# Charge and Shape at the Surface of a Bacterial Sulfhydrylase

A protein surface rich in arginine poses a mixed problem. Each arginine offers a charged tip for salt bridges and hydrogen bonds, but also a flat face and a hydrocarbon stem for packing. On bacterial O-acetylhomoserine sulfhydrylase / O-succinylhomoserine sulfhydrylase, such residues lie among aromatic and aliphatic side chains, and a partner must repay the cost of displacing water from the polar groups it covers.

Target sequence: MTTQPSDDLLRRVLRQSKSFACVGVSPNPVRPSHYVARYLRLKGYRVVPVNPGQAGQQMFGATCVADLSEIAGGVDVVDIFRRPEAVPAIVEAALQMQPRPKVIWMQIGVEHPEAAAEAEAAGLIVIQNRCPKIEYQRLFGELRMGGFATGIISSKL

The starting design is a helical minibinder of 90 residues: MSAEEIVSRLVEQMLQDAVRRIEKGMNAMEALFIAFETFAGQVKEALSEAERTGSPTVPFLEYFKKRAENAYITLDSLLEREEEAEAAAQ

Predicted starting complex, target first:
Amino acid sequence: MTTQPSDDLLRRVLRQSKSFACVGVSPNPVRPSHYVARYLRLKGYRVVPVNPGQAGQQMFGATCVADLSEIAGGVDVVDIFRRPEAVPAIVEAALQMQPRPKVIWMQIGVEHPEAAAEAEAAGLIVIQNRCPKIEYQRLFGELRMGGFATGIISSKL
Amino acid sequence: MSAEEIVSRLVEQMLQDAVRRIEKGMNAMEALFIAFETFAGQVKEALSEAERTGSPTVPFLEYFKKRAENAYITLDSLLEREEEAEAAAQ
């Protein structure tokens, strides 16, 4: 079981961040790597889609880039939808950005303890195995517990 | 209410919401992703409360959280393979 970030840390990240680089976006709207990025854009975050196979495509109000080095001005969060094996290279690329991101965020099913430790040693906040859409919905009142009323939140997509 | 009853109600609500989305024209796979993601979030919130209060439901809720996460991962892996196969055929 991975270490769980506190709700206070998650709230701080989501409130203070303004931009996400979504690494591994899919053109398929049914996949989380698409609809999560769409959700973040809807909530007012700047979303930079990152996928060499989709480079040049217009997605979420931006032009998809082939890699993190192409992002002018940086981003606050590098949001990783790639398989765990790809995480070390993405973290390395994030650490070379100018300015550096403040947060590495790994999606549900994405964990890499060694790469996480490297990013943390460099001063970045690391979140693993979590969906930023669900955390936003949960922490800011869109996902209700115990009352079984969250179907309304689901319908808002 | 027992932990089993809580999870059963959440599962039933998740399935009802997925069916409603499909009936209104949403793609079935998208509806399933949203359902598993929402269920995992709901269980995670229930787990956080159970841990705060020392509830005996913690191991049960942890089990179902992992099950929902695994379903999500499996479904996404299948779609990723389809995308890779389609790209290779172009």

All structures and binding effects here are computed predictions, not experimental findings. Each mutant is compared with the reference, the best design up to that point. Mutations are always in the binder, and target residues are labeled as such.

## 1. D17→N and E80→Y

When D17→N and E80→Y are modeled, the complex is greatly destabilized. D17, in helix 1, has no persistent target contact, whereas E80, in helix 3, lies against target R31 and forms a salt bridge with target R83. The mutant has no reliable binding mode. Tyrosine's lack of charge is a plausible cause, although the mutations are not separated.

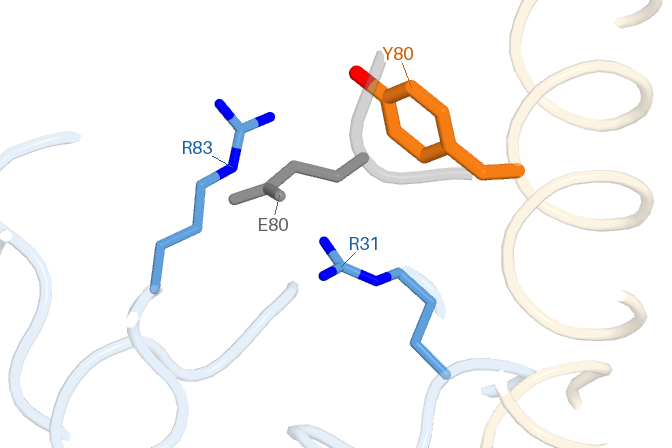
E80→Y overlaid on the reference pose near target R31 and R83, with the old side chain gray, the new one orange and target residues blue. These views use one predicted model apiece and draw its polar contacts as dashes; the text follows the consensus of the predictions, so the two can differ.

## 2. Q42→D, K65→E and E80→P

The mutant carrying Q42→D, K65→E and E80→P is classified as strongly reducing predicted affinity. Q42, in helix 2, originally touches target M145, while K65 has no regular partner. The new contacts are uncertain, but proline cannot preserve the bridge to target R83 and may also distort helix 3.

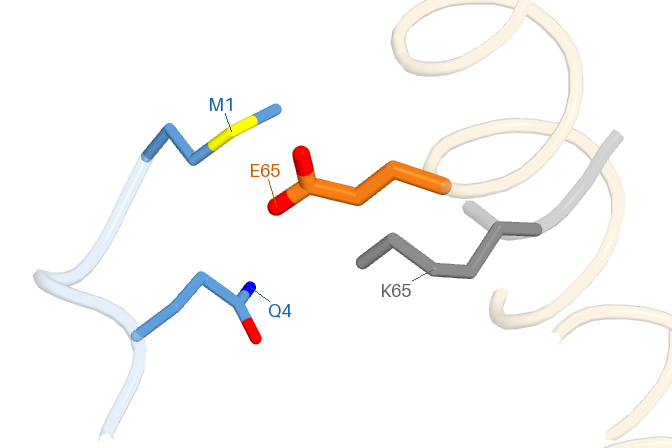
K65→E overlaid on the reference pose, with target M1 and Q4.

## 3. K44→L

K44→L gives a large loss of predicted affinity. K44, in helix 2, sits near the like charge of target R130, so a neutral replacement might seem helpful. Yet the mutant cannot be placed with confidence, and the contacts do not explain why.

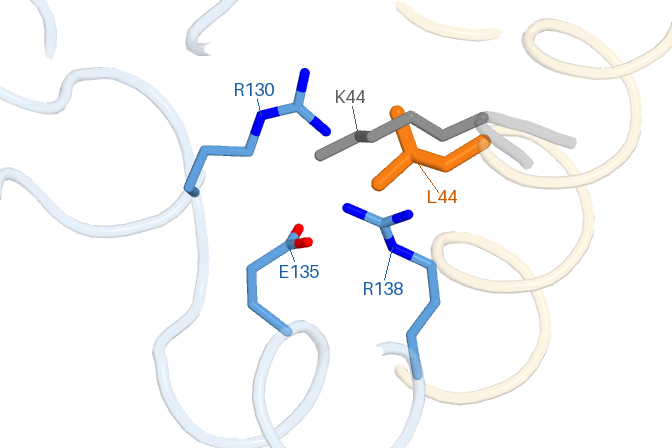
K44→L with target R130, E135 and R138.

## 4. A46→Y and L79→Q

Relative to the reference, A46→Y with L79→Q makes a roughly equivalent predicted binder. Position 46, in helix 2, has no lasting contact before or after. In helix 3, L79 rests on target R31, which glutamine only grazes. The binder also adopts a different pose, so parity need not mean the same interactions. Neither mutation is kept.

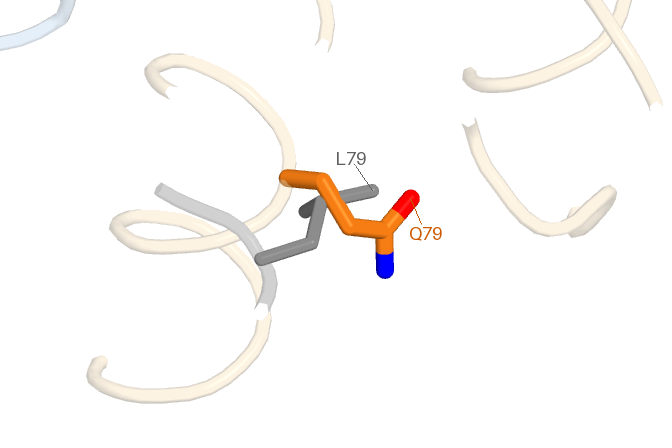
L79→Q, with the old binder overlaid on the new pose and no target residue near enough to draw.

## 5. E80→F

Modeling E80→F alone sharply destabilizes the complex. Phenylalanine could in principle lie against target R31, but it cannot replace glutamate's ionic pairing with target R83, and no dependable pose emerges. This isolated change suggests that the carboxylate matters.

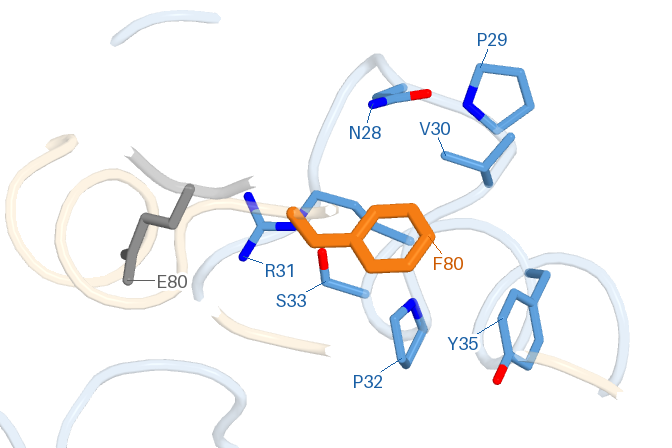
E80→F overlaid on the reference pose, near target V30, R31 and P32.

## 6. L79→K and E84→Y

The prediction classes L79→K with E84→Y as strongly affinity-reducing. In the reference, L79 covers target R31 and E84, further along helix 3, only brushes target R83. The mutant's placement is unresolved. A charge may suit position 79 less than a neutral side chain does, but the tyrosine could also be responsible.

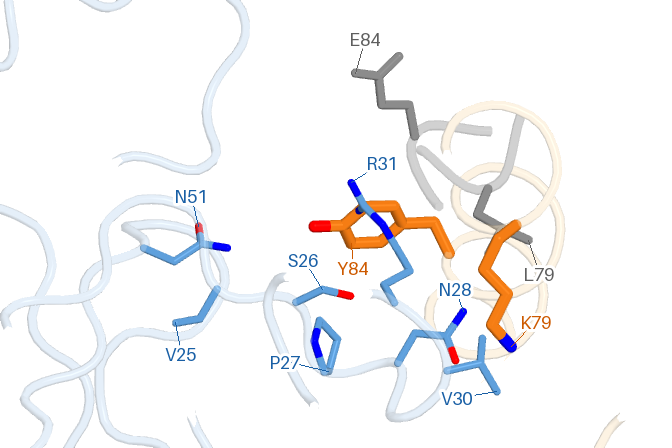
L79→K and E84→Y overlaid on the reference pose, near target S26, N28 and R31.

## 7. E45→R

E45→R leads to a steep fall in predicted affinity. E45, in helix 2, lies along target R138 and forms a salt bridge with it, despite the nearby acid of target D7. Arginine puts a bulky cation where that pair stood, so repulsion or crowding may explain the absence of a clear pose.

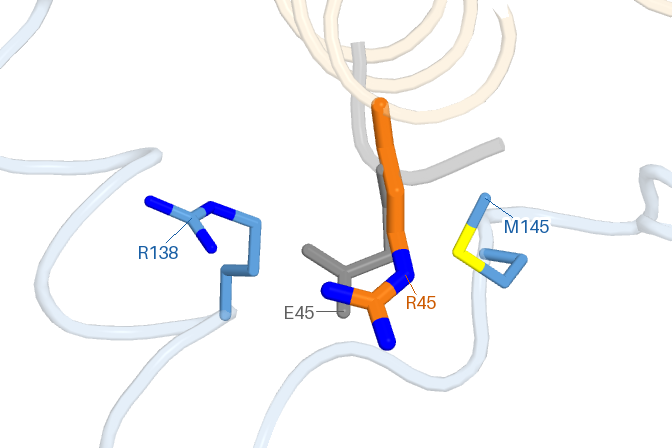
E45→R with target R138 and M145.

## 8. Q42→F, K44→A and D76→G

Compared with the reference, Q42→F, K44→A and D76→G are expected to make a far poorer binder. The first two alter the neighbors of target M145 and R130. Glycine removes the salt bridge from D76 to target R31 and may loosen helix 3. With no trustworthy complex, their shares of the loss remain unknown.

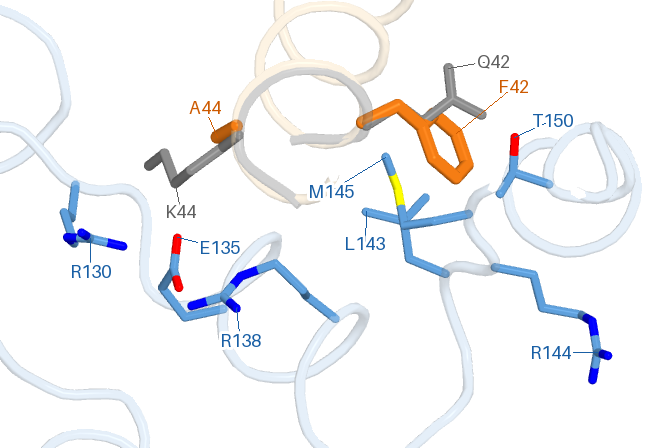
Q42→F and K44→A overlaid on the reference pose, near target R130, R138 and M145.

## 9. D17→N, A46→Y and L79→D

When D17→N, A46→Y and L79→D are modeled, the complex is severely destabilized. Of the original residues, only L79 steadily touches the target, and the new contacts cannot be assigned. Aspartate complements target R31 in charge, but may be too short and too strongly hydrated to replace leucine's packing.

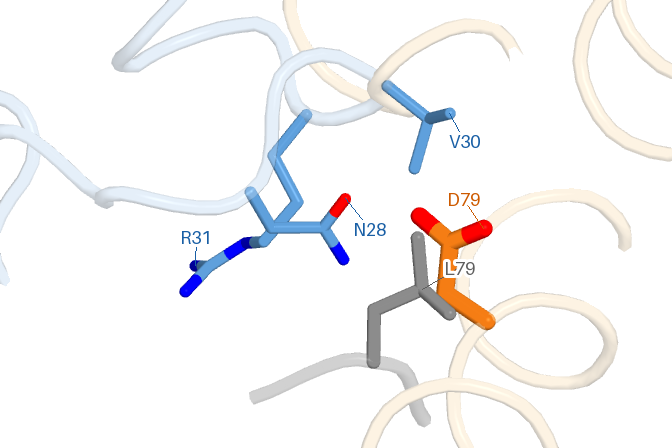
L79→D overlaid on the reference pose, with target N28, V30 and R31.

## 10. F33→E, Q42→F and D76→M

F33→E, Q42→F and D76→M together rate as strongly affinity-reducing in the prediction. F33, in helix 2, normally covers target V30, P32 and Y35, a largely nonpolar patch where burying glutamate should be costly. Methionine also forfeits the bridge to target R31, and phenylalanine adds bulk near target M145. Any of these could leave the pose undefined. The starting design remains the reference.

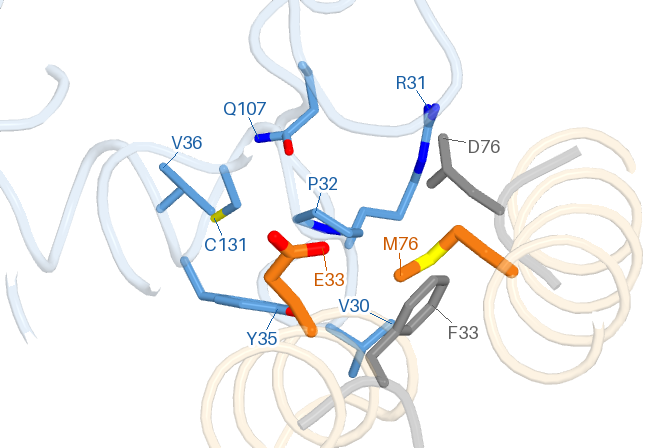
F33→E and D76→M overlaid on the reference pose, near target V30, R31, P32 and Y35.

## 11. A3→P, I34→H and E45→S

A3→P, I34→H and E45→S yield a gain in predicted affinity, and this mutant becomes the reference. Position 3, in helix 1, still has no steady partner. In helix 2, histidine takes over isoleucine's contact with target Y35. Serine gives up the salt bridge and scarcely reaches target R138, while neighboring A46 now meets target I153. Relief of repulsion from target D7 may contribute, but no single mutation can be credited.

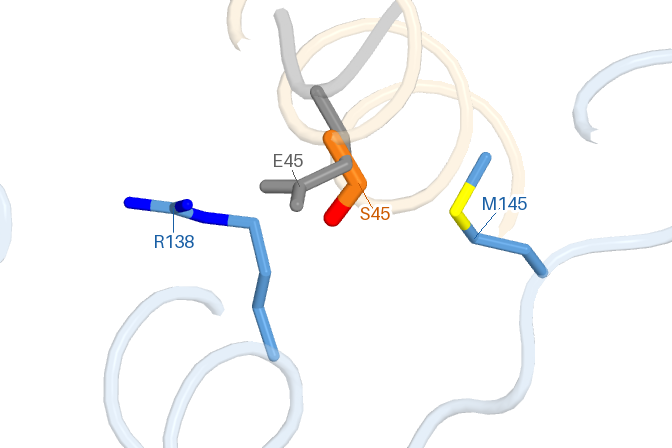
E45→S with target R138 and M145.

## 12. K44→L

Relative to the new reference, K44→L makes a better predicted binder and is carried forward. Here K44 pairs with target E135 and leans on target R138, but remains close to the positive target R130. Leucine keeps the packing while shedding both the attraction and the repulsion. Elsewhere, S48 gains a hydrogen bond to target D7, F60 meets target L157, and E69 reaches target I108.

The same mutation is strongly unfavorable in mutant 3, so its effect depends on context. The change at adjacent position 45 is a plausible reason, though unproven.

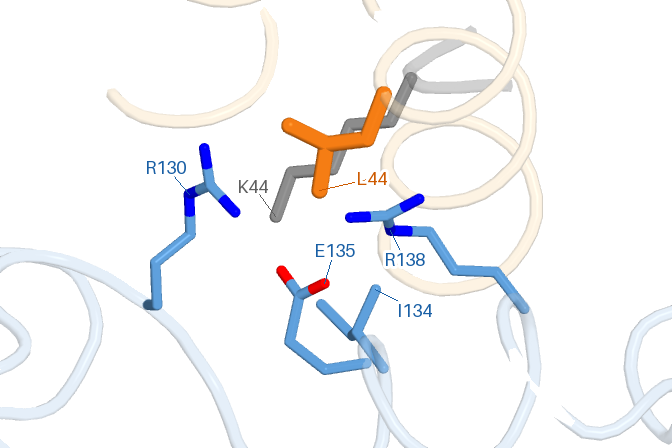
K44→L with target R130, I134, E135 and R138.

## 13. R9→P, Y72→R and E83→Q

With R9→P, Y72→R and E83→Q, the modeled complex is much less stable. R9 has no steady contact in this reference, but proline may disrupt helix 1. In helix 3, Y72 nestles against target P32 and I108, an unpromising setting for a charge. E83 hydrogen-bonds to target S26 and pairs ionically with target R31, and glutamine could preserve only the hydrogen bond. No credible pose distinguishes these explanations.

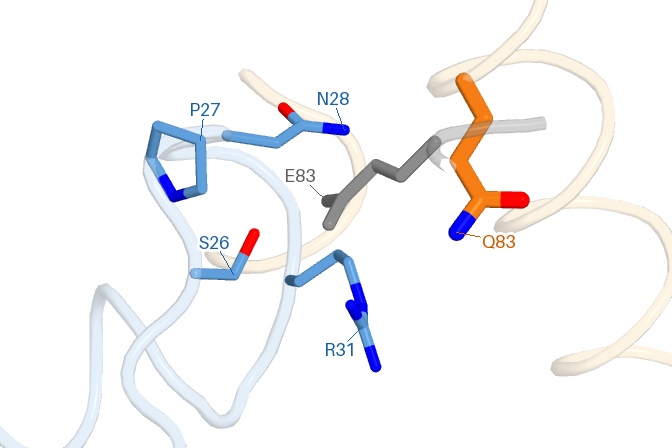
E83→Q overlaid on the reference pose, with target S26, P27, N28 and R31.

## 14. F33→W, L61→Y and E83→W

The combination F33→W, L61→Y and E83→W is predicted to be strongly affinity-reducing. Every side chain grows, and the binder finds no settled position. Tryptophan may overfill the space beside target V30, P32 and Y35, and at position 83 it removes a countercharge for target R31. L61, in helix 3, only skims target I153 beforehand.

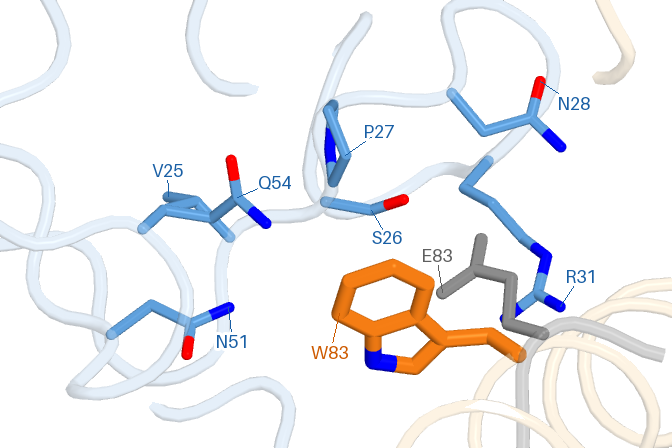
E83→W near target S26, P27, N28 and R31.

## 15. E37→R and I73→S

Against the reference, E37→R with I73→S makes a far weaker predicted binder. E37, in helix 2, hydrogen-bonds to target Y35, lies against target I134 and forms a salt bridge with target K133, which arginine would probably repel. In helix 3, serine offers less surface than I73 for covering target I108 and G109. The mutant's geometry is uncertain, and both changes may contribute.

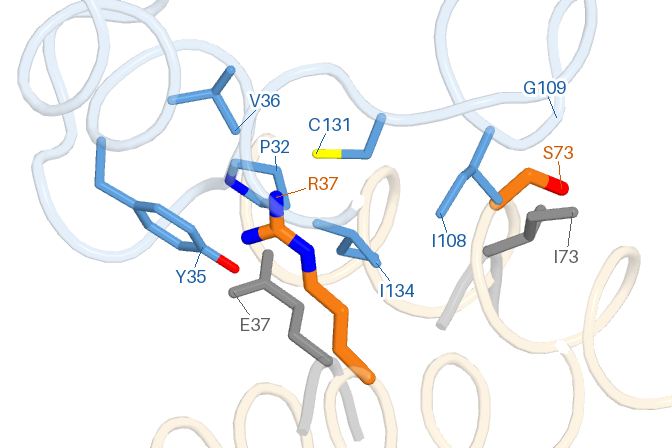
E37→R and I73→S overlaid on the reference pose, near target Y35, I108, G109 and I134.

## 16. F64→L and E69→L

When F64→L and E69→L are modeled, the complex is stabilized, and both helix 3 mutations are kept. Position 64 makes no consistent target contact in either form. L69 loses glutamate's hydrogen bond to target N129 but stays against target I108, where a nonpolar side chain is probably cheaper to bury. Q42 also gains contact with target L143, and L44 with target R130. An indirect contribution from L64 cannot be excluded.

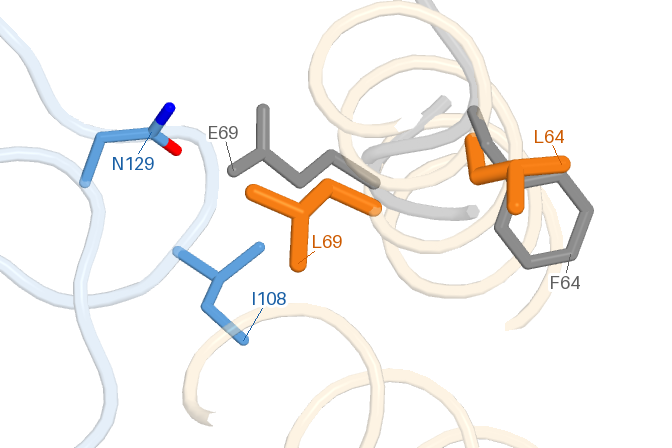
E69→L and F64→L with target I108 and N129.

## What the target asks of a binder

Mutant 16 is the best design overall, with predicted binding far better than the start. It carries A3→P, I34→H, K44→L, E45→S, F64→L and E69→L.

Final sequence: MSPEEIVSRLVEQMLQDAVRRIEKGMNAMEALFHAFETFAGQVLSALSEAERTGSPTVPFLEYLKKRALNAYITLDSLLEREEEAEAAAQ

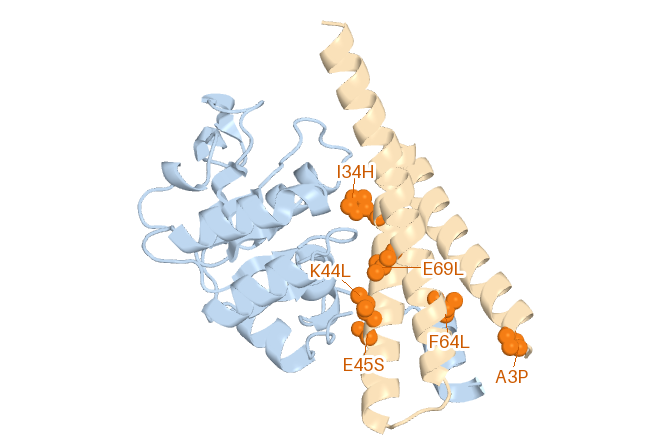
The final complex, with the target pale blue, the binder pale orange and side chains that differ from the start as orange spheres.

The predictions favor an acidic stretch on helix 3, with D76 and E83 pairing with target R31, and E80 and E84 with target R83. Beside it they favor aromatic and aliphatic packing: F33 over target V30, P32 and Y35, L79 on target R31, and L69, Y72 and I73 around target I108. On helix 2, E37 supplies a carboxylate for target Y35 and K133. Further along, the preferred design is neutral, with Q42 at target L143 through M145, L44 against target R130 and R138, and the small S45 and S48 hydrogen-bonding to target R138 and D7, respectively.

The clearest changes to avoid are phenylalanine at position 80 and arginine at 45. Combined mutations also argue, less directly, against removing the acids at 37, 76 and 83, charging the nonpolar contacts, or placing proline or glycine in mid-helix. Leucine at 44 is favored only in designs that also carry P3, H34 and S45, so each side chain must be judged in the context of the whole binder.